Engineer: How does a nanobody grip a site where exposed hydrophobic side chains lie among charged ones? It has to cover the greasy surface without leaving buried charges unpaired. The target is a putative ABC transporter ATP-binding protein from Bacteroidota.

Target: MLLKIHNATLGYPQKEVLKNVSLELHTDKTTCILGKNGAGKTTLFKSVLGILPLLKGTISLDGKNIGEWNRRQFARAVAYVPQARSLPFPFTVFDVVLFGRTAHLSVFSSPRKKDRMIAEECLEKLQITYLKDRVFTQLSGGEQQMVIVARALAQQPSFLIMDEPTSSLDFGNQLKIINQVNKLKNDSLGILMATHSPDHAFMCEADVAVIHNGMIWKQGDSKEVITEEVLKDIYDVNVKICTASAESSRKICLPVLD

Starting nanobody: QLQLVESGGGLVQAGGSLRLSCTASGVAYVMGWFRQGPGKEREFVASIIVNEGRIYYVDSVKGRFTISRDNAKNTLYLQMNSLKSEDTAVYYCAAATNLLILRYDHWGKGTRVTVSS

Co-folded model of the target and the binder:
């Protein structure tokens, strides 16, 4: 499937956030969004999810404007993984994952046996079945994030939008999320991921779009777009970009400290 | 824009009962009750997953409070029995309307419950 943003202006009637946005998402690729906090990454995601109406331009899924899609059909096609947040009430992990099936149910229908099986399969796929009966709010941040990914997978989407899925996680849990992103890409899932880490974009071998000064400033292959100059311009930091080893083409960022 | 309007608060003697109502102007997927006592943080009381009917209570109210919903009126109820002075609080109705976000995104203005000894 192809999700296409064409010459779009994103934001609110009295505050344009991003202008002239054109971006293509494919079900066999990962695209990473780089940019400072407040640059417009979340506004882009809300627009793609159909939550925030465009000011100008179009968003289409397989050539059909998202506004012409049946709302529930579109809601099945695109899933969202926010950063984990504390819920103020005691849902079990299974209930949270099962909530991903709501796009497949009428408003007043209860989940069926099939929906419960799909939720169980998503827990198994992410190797978190052992959390099934635990209360979501009592989990670590890394565990919560994996449960949120499982909920998104239970929706059975074509595109997965991830808003800084590695933020506030320790190193080990960040790698677990990145490994899952790479595995999910091989299941014909299109992934759009916001990250602050150029290394995570390299690890995903992603296409990259850089948001800077209210626009998509640069886009292309991560190895070509993520340069020392680009990182200086968007983050005001000095880094060296190296290869991981003599036998690898994977790039890494080394900070230049004061 | 979902609006939540609570009613049914008032003064009641300890051991008494009250029923709170919350009418929603639109569709919610999770609805619940929270309360804030004098000088305390707002706390969870009870919730219902609307389409599944699964219900959760905080331990301090189990067996005394009952949450229910009238789908035709789009109204959430909290039946409060065996009231104690500790139940004195402003009670807020809350709703989660966005399946993409796991949080209550709409809140009522609250209804006051005072339990006298």

Analyst: All structures and binding effects here are inferred by computation, not observed. Numbering is sequential along each chain, not by an antibody scheme.

Engineer: Would ordering N51I, in CDR2, give me a better binder?

Analyst: No, a worse one is predicted. Asn51 lies against target Ser109 and makes backbone hydrogen bonds with Ser110. The variant has no reliable pose, so I can only infer that branched isoleucine suits this polar contact poorly.

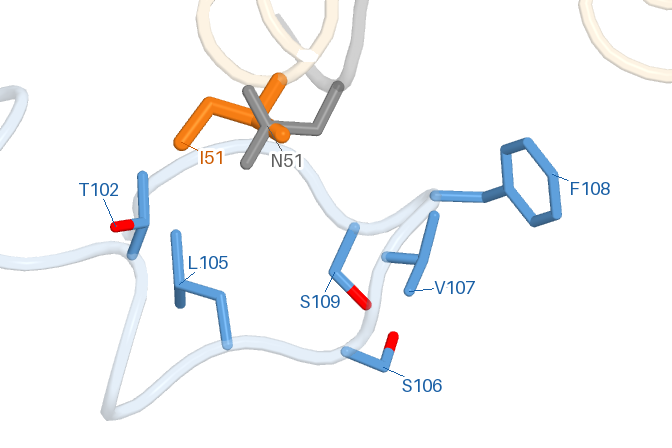
N51I near target Phe108 and Ser109, with the old side chain gray, the new one orange and target residues blue. The close-ups each come from a single predicted structure, whose polar contacts are dashed; some don't hold up in repeat predictions, and the text doesn't count them.

Engineer: Hypothetically, would Y29I, in CDR1, make binding worse or better?

Analyst: Worse, by prediction. Tyr29 rests on target Phe99 and Thr102. Isoleucine may lack the ring's reach, but its placement is too uncertain to tell.

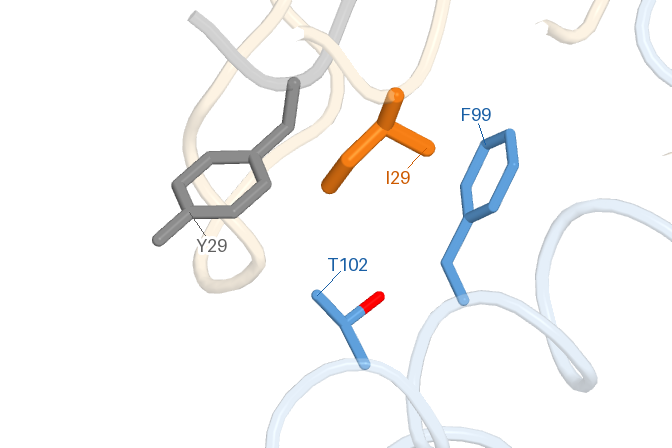
Y29I beside target Phe99 and Thr102.

Engineer: Is L102Q, in CDR3, expected to enhance or reduce affinity?

Analyst: It is expected to do neither. Leu102 touches target Leu87, Phe99 and Arg151. Glutamine keeps only Arg151 but adds a hydrogen bond to it, which may offset the lost packing. The start remains the baseline.

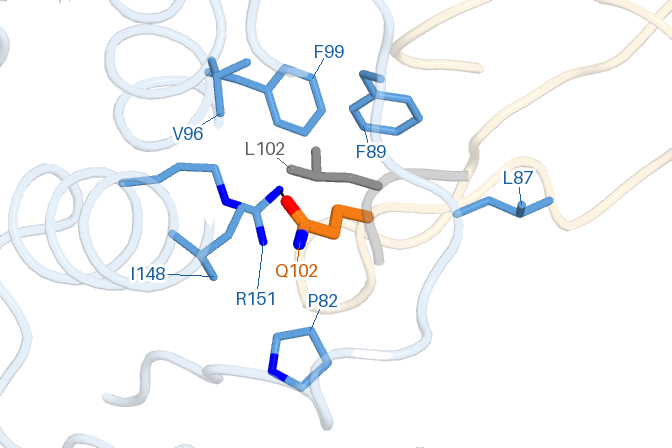
L102Q among target Leu87, Phe99 and Arg151.

Engineer: Does Y56K, at the end of CDR2, cost us anything?

Analyst: Yes, predicted binding drops. Tyr56 covers target Pro90 and Phe91 and hydrogen-bonds to Asp95. Lysine could in principle pair with that aspartate, but no dependable pose emerges.

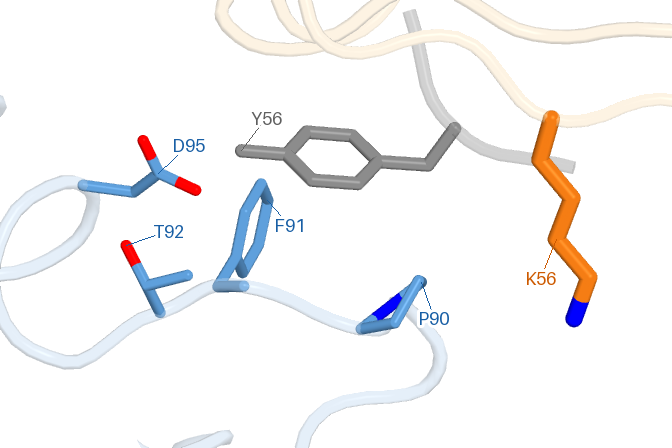
Y56K near target Pro90, Phe91 and Asp95.

Engineer: Rate Y29L: helps, hurts, or neutral?

Analyst: It hurts in the model, and the variant cannot be placed reliably. Leucine, like isoleucine, replaces the ring against target Phe99 and Thr102, suggesting that hydrophobicity alone is insufficient.

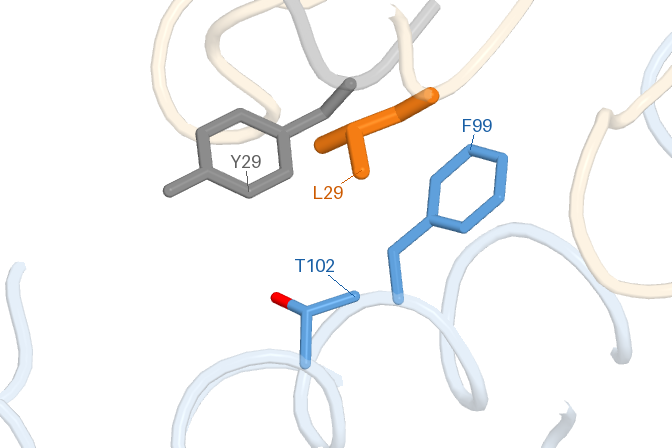
Y29L beside target Phe99 and Thr102.

Engineer: Would Y56E get me a better binder than I have now?

Analyst: No, it is predicted to be worse, with its geometry unresolved. Glutamate might repel target Asp95, but since either charge hurts, losing tyrosine's fit against Pro90 and Phe91 is the likelier shared cause.

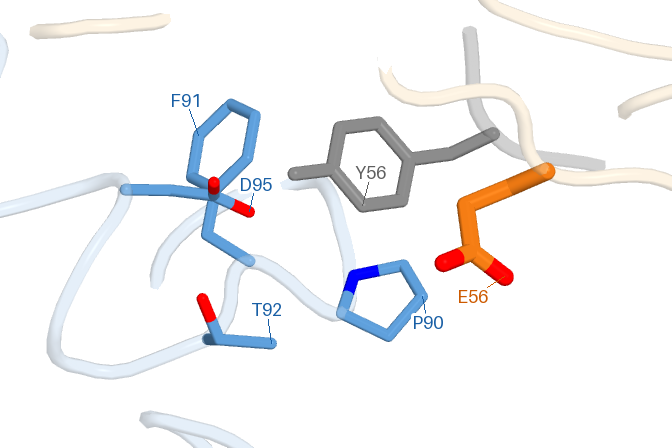
Y56E near target Pro90, Phe91 and Asp95.

Engineer: Would L100I, in CDR3, make binding worse or better?

Analyst: Better, as modelled. Leu100 meets target Leu49, Ile51 and Tyr80, while isoleucine keeps Tyr80 and shifts to Phe74 and Ala75. Among other changes, binder Tyr29 gains a hydrogen bond to target Arg72, so the benefit may come from a wider resettling. L100I joins the baseline.

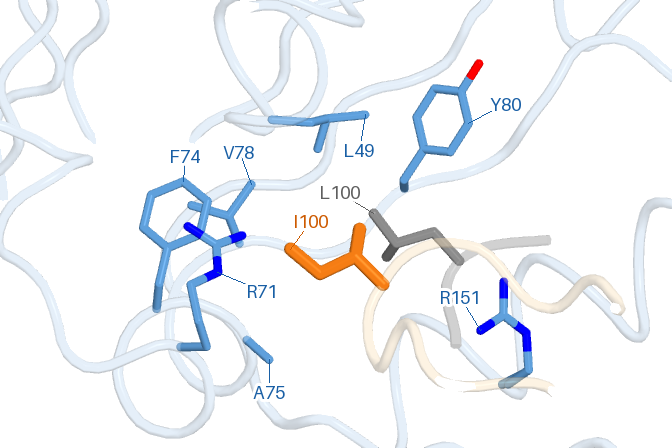
L100I among target Leu49, Phe74, Ala75 and Tyr80.

Engineer: Should R103Y, also in CDR3, be affinity-enhancing or affinity-reducing?

Analyst: Neither is expected. Arginine only grazes target Phe89, and tyrosine only brushes Leu87, so this position seems peripheral. The baseline keeps Arg103.

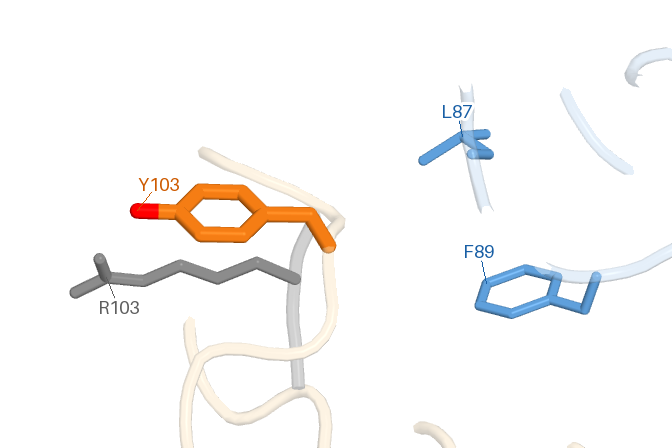
R103Y near target Leu87 and Phe89.

Engineer: Does Y29W cost any binding?

Analyst: No, it is predicted to gain. Tryptophan gives up the bond to target Arg72 and the contact with Phe99, keeps Thr102, and spreads across Leu105, Ser106 and Val107. A broad, flat ring plausibly suits this target loop, which also fits the losses with leucine and isoleucine. Y29W is carried forward with L100I.

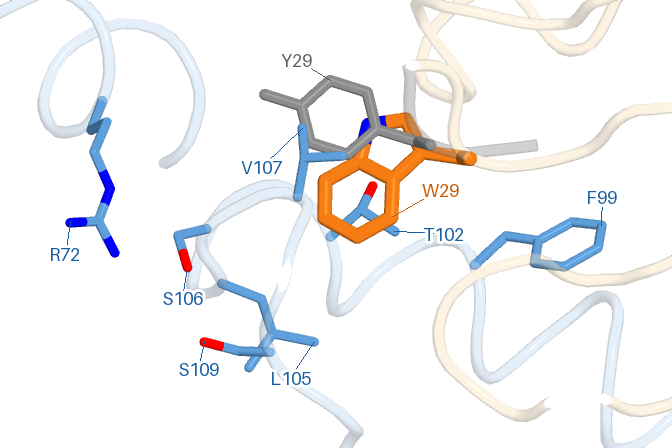
Y29W beside target Thr102, Leu105, Ser106 and Val107.

Engineer: Does L102I help, hurt, or come out neutral?

Analyst: It hurts predicted binding badly. In this baseline Leu102 nestles among target Phe89, Phe99, Ile148 and Arg151, and isoleucine loses Phe89 and Ile148. Since glutamine is tolerated, albeit in the starting design, branching next to the backbone may be the trouble.

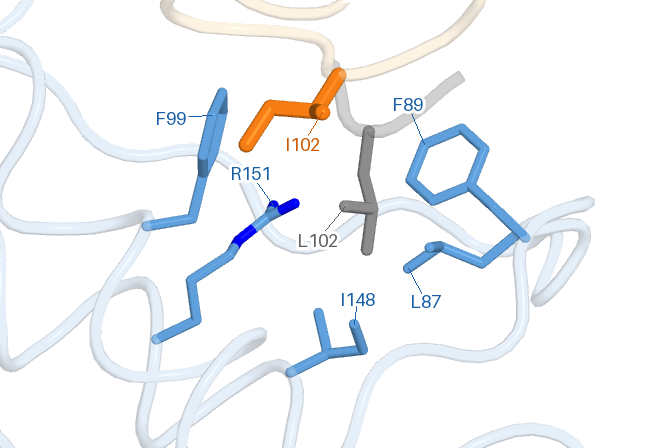
L102I among target Phe89, Phe99, Ile148 and Arg151.

Engineer: Would ordering L99Y, in CDR3, give me a better binder?

Analyst: No, the prediction is far worse. Leu99 contacts target Phe89 and Phe99, and its backbone hydrogen-bonds to Arg151. Tyrosine loses all of these and lies against target Thr102 and Ala103, perhaps because it is too bulky for leucine's place.

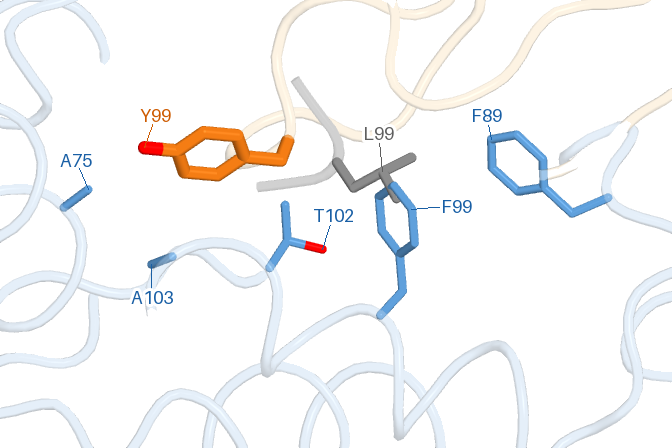
L99Y near target Phe89, Phe99, Thr102 and Ala103.

Engineer: Hypothetically, is binding worse or better with Y104F, late in CDR3?

Analyst: Far worse, as computed. Tyr104 sits against target Pro88 and Phe89 and hydrogen-bonds to the backbone of Pro88. Phenylalanine retains only Phe89, suggesting that the missing hydroxyl anchors the ring.

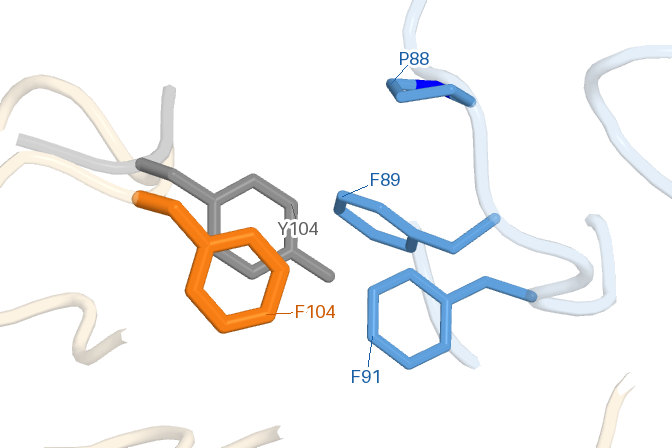
Y104F beside target Pro88 and Phe89.

Engineer: Is R54K, in CDR2, expected to enhance or reduce affinity?

Analyst: It is expected to enhance it. Both side chains form a salt bridge with target Asp95 and sit near the like-charged Arg116. Lysine simply drops arginine's packing against that aspartate, so the contacts don't explain the gain. R54K enters the baseline.

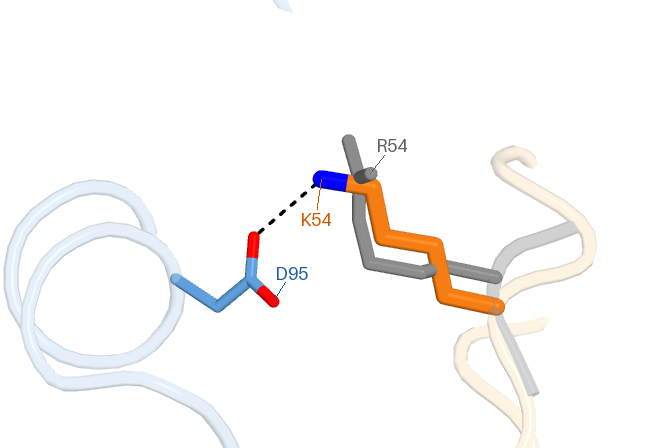
R54K beside target Asp95.

Engineer: Does Y104M cost us anything?

Analyst: Yes, the model loses binding. Methionine still touches target Phe89 but forfeits both the packing and the hydrogen bond at Pro88. Phenylalanine does the same, which again points to the hydroxyl.

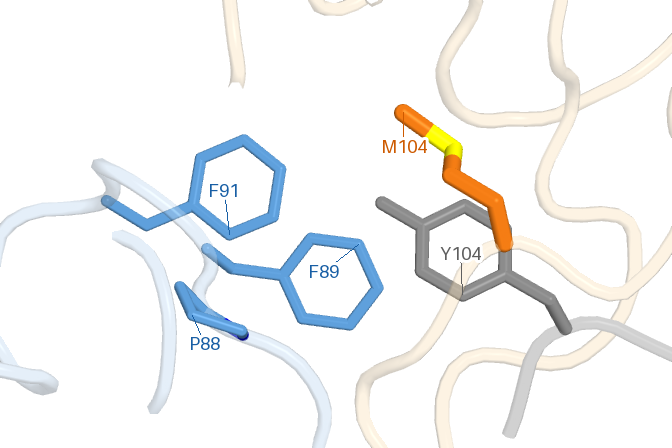
Y104M beside target Pro88 and Phe89.

Engineer: How do you rate Y56N?

Analyst: It hurts greatly in the prediction. Asparagine scarcely reaches target Pro90 and loses Phe91 and the bond to Asp95. Binder Tyr104 also loses its bond to target Pro88. A short polar group apparently cannot do the work of a ring tipped with a hydroxyl.

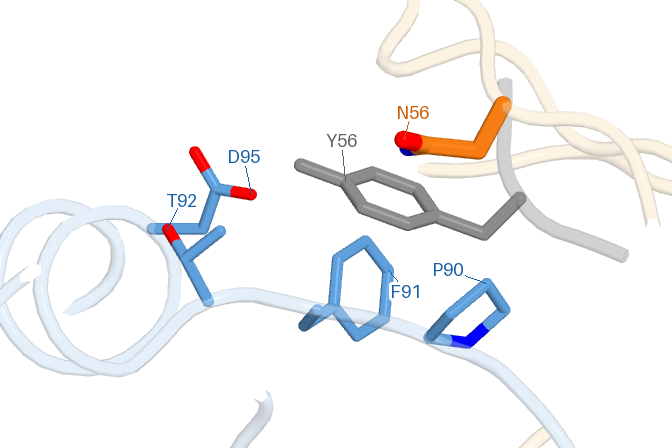
Y56N near target Pro90, Phe91 and Asp95.

Engineer: Would I101L, in CDR3, give me a better binder?

Analyst: No, an equivalent one is predicted. Leucine keeps isoleucine's contact with target Tyr80 and adds Ile51, without evident benefit. Binder Ile101 stays.

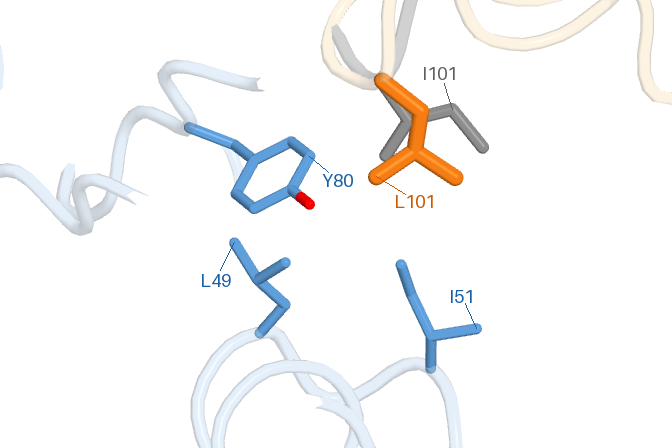
I101L near target Ile51 and Tyr80.

Engineer: Which variant ranks best overall?

Analyst: The one combining Y29W, R54K and L100I. It is predicted to bind far better than the start, with a confidently modelled interface.

Final nanobody: QLQLVESGGGLVQAGGSLRLSCTASGVAWVMGWFRQGPGKEREFVASIIVNEGKIYYVDSVKGRFTISRDNAKNTLYLQMNSLKSEDTAVYYCAAATNLIILRYDHWGKGTRVTVSS

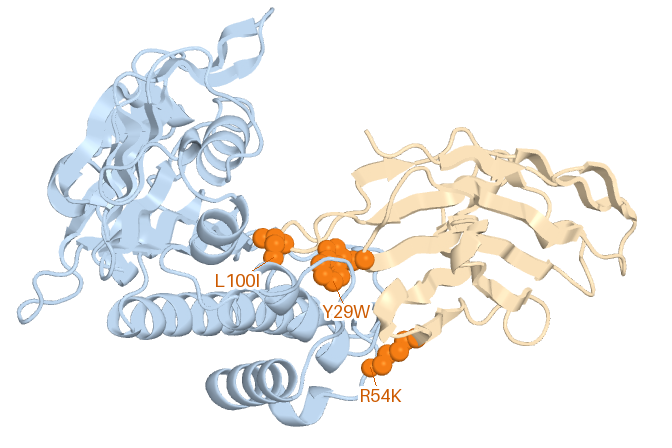
The whole final complex, with the target pale blue, the binder pale orange and the side chains from Y29W, R54K and L100I as orange spheres.

Engineer: So what does this target want from a binder?

Analyst: The predictions favor well-fitted hydrophobic side chains over target Phe89, Phe91 and Phe99, bordered by polar anchors. Tyrosine is preferred at binder positions 56 and 104, where the rings pack while hydrogen-bonding to target Asp95 and the Pro88 backbone, respectively. Binder position 29 favors tryptophan, spanning target Leu105 to Val107, and position 54 favors lysine beside target Asp95.

In CDR3, the models favor leucine at 99, isoleucine at 100 and leucine at 102, although glutamine is tolerated at 102 in the starting design. Binder Ile100 ends up against target Gln155, with a backbone bond to Arg151, so its exact partners vary between models. Binder positions 101 and 103 accept the substitutions tried.

The predictions argue against isoleucine at binder positions 51 and 102, aliphatic residues at 29, charged or short polar residues at 56, tyrosine at 99, and removing the hydroxyl at 104. Even swapping leucine for isoleucine can go either way, so shape appears to matter as much as hydrophobicity.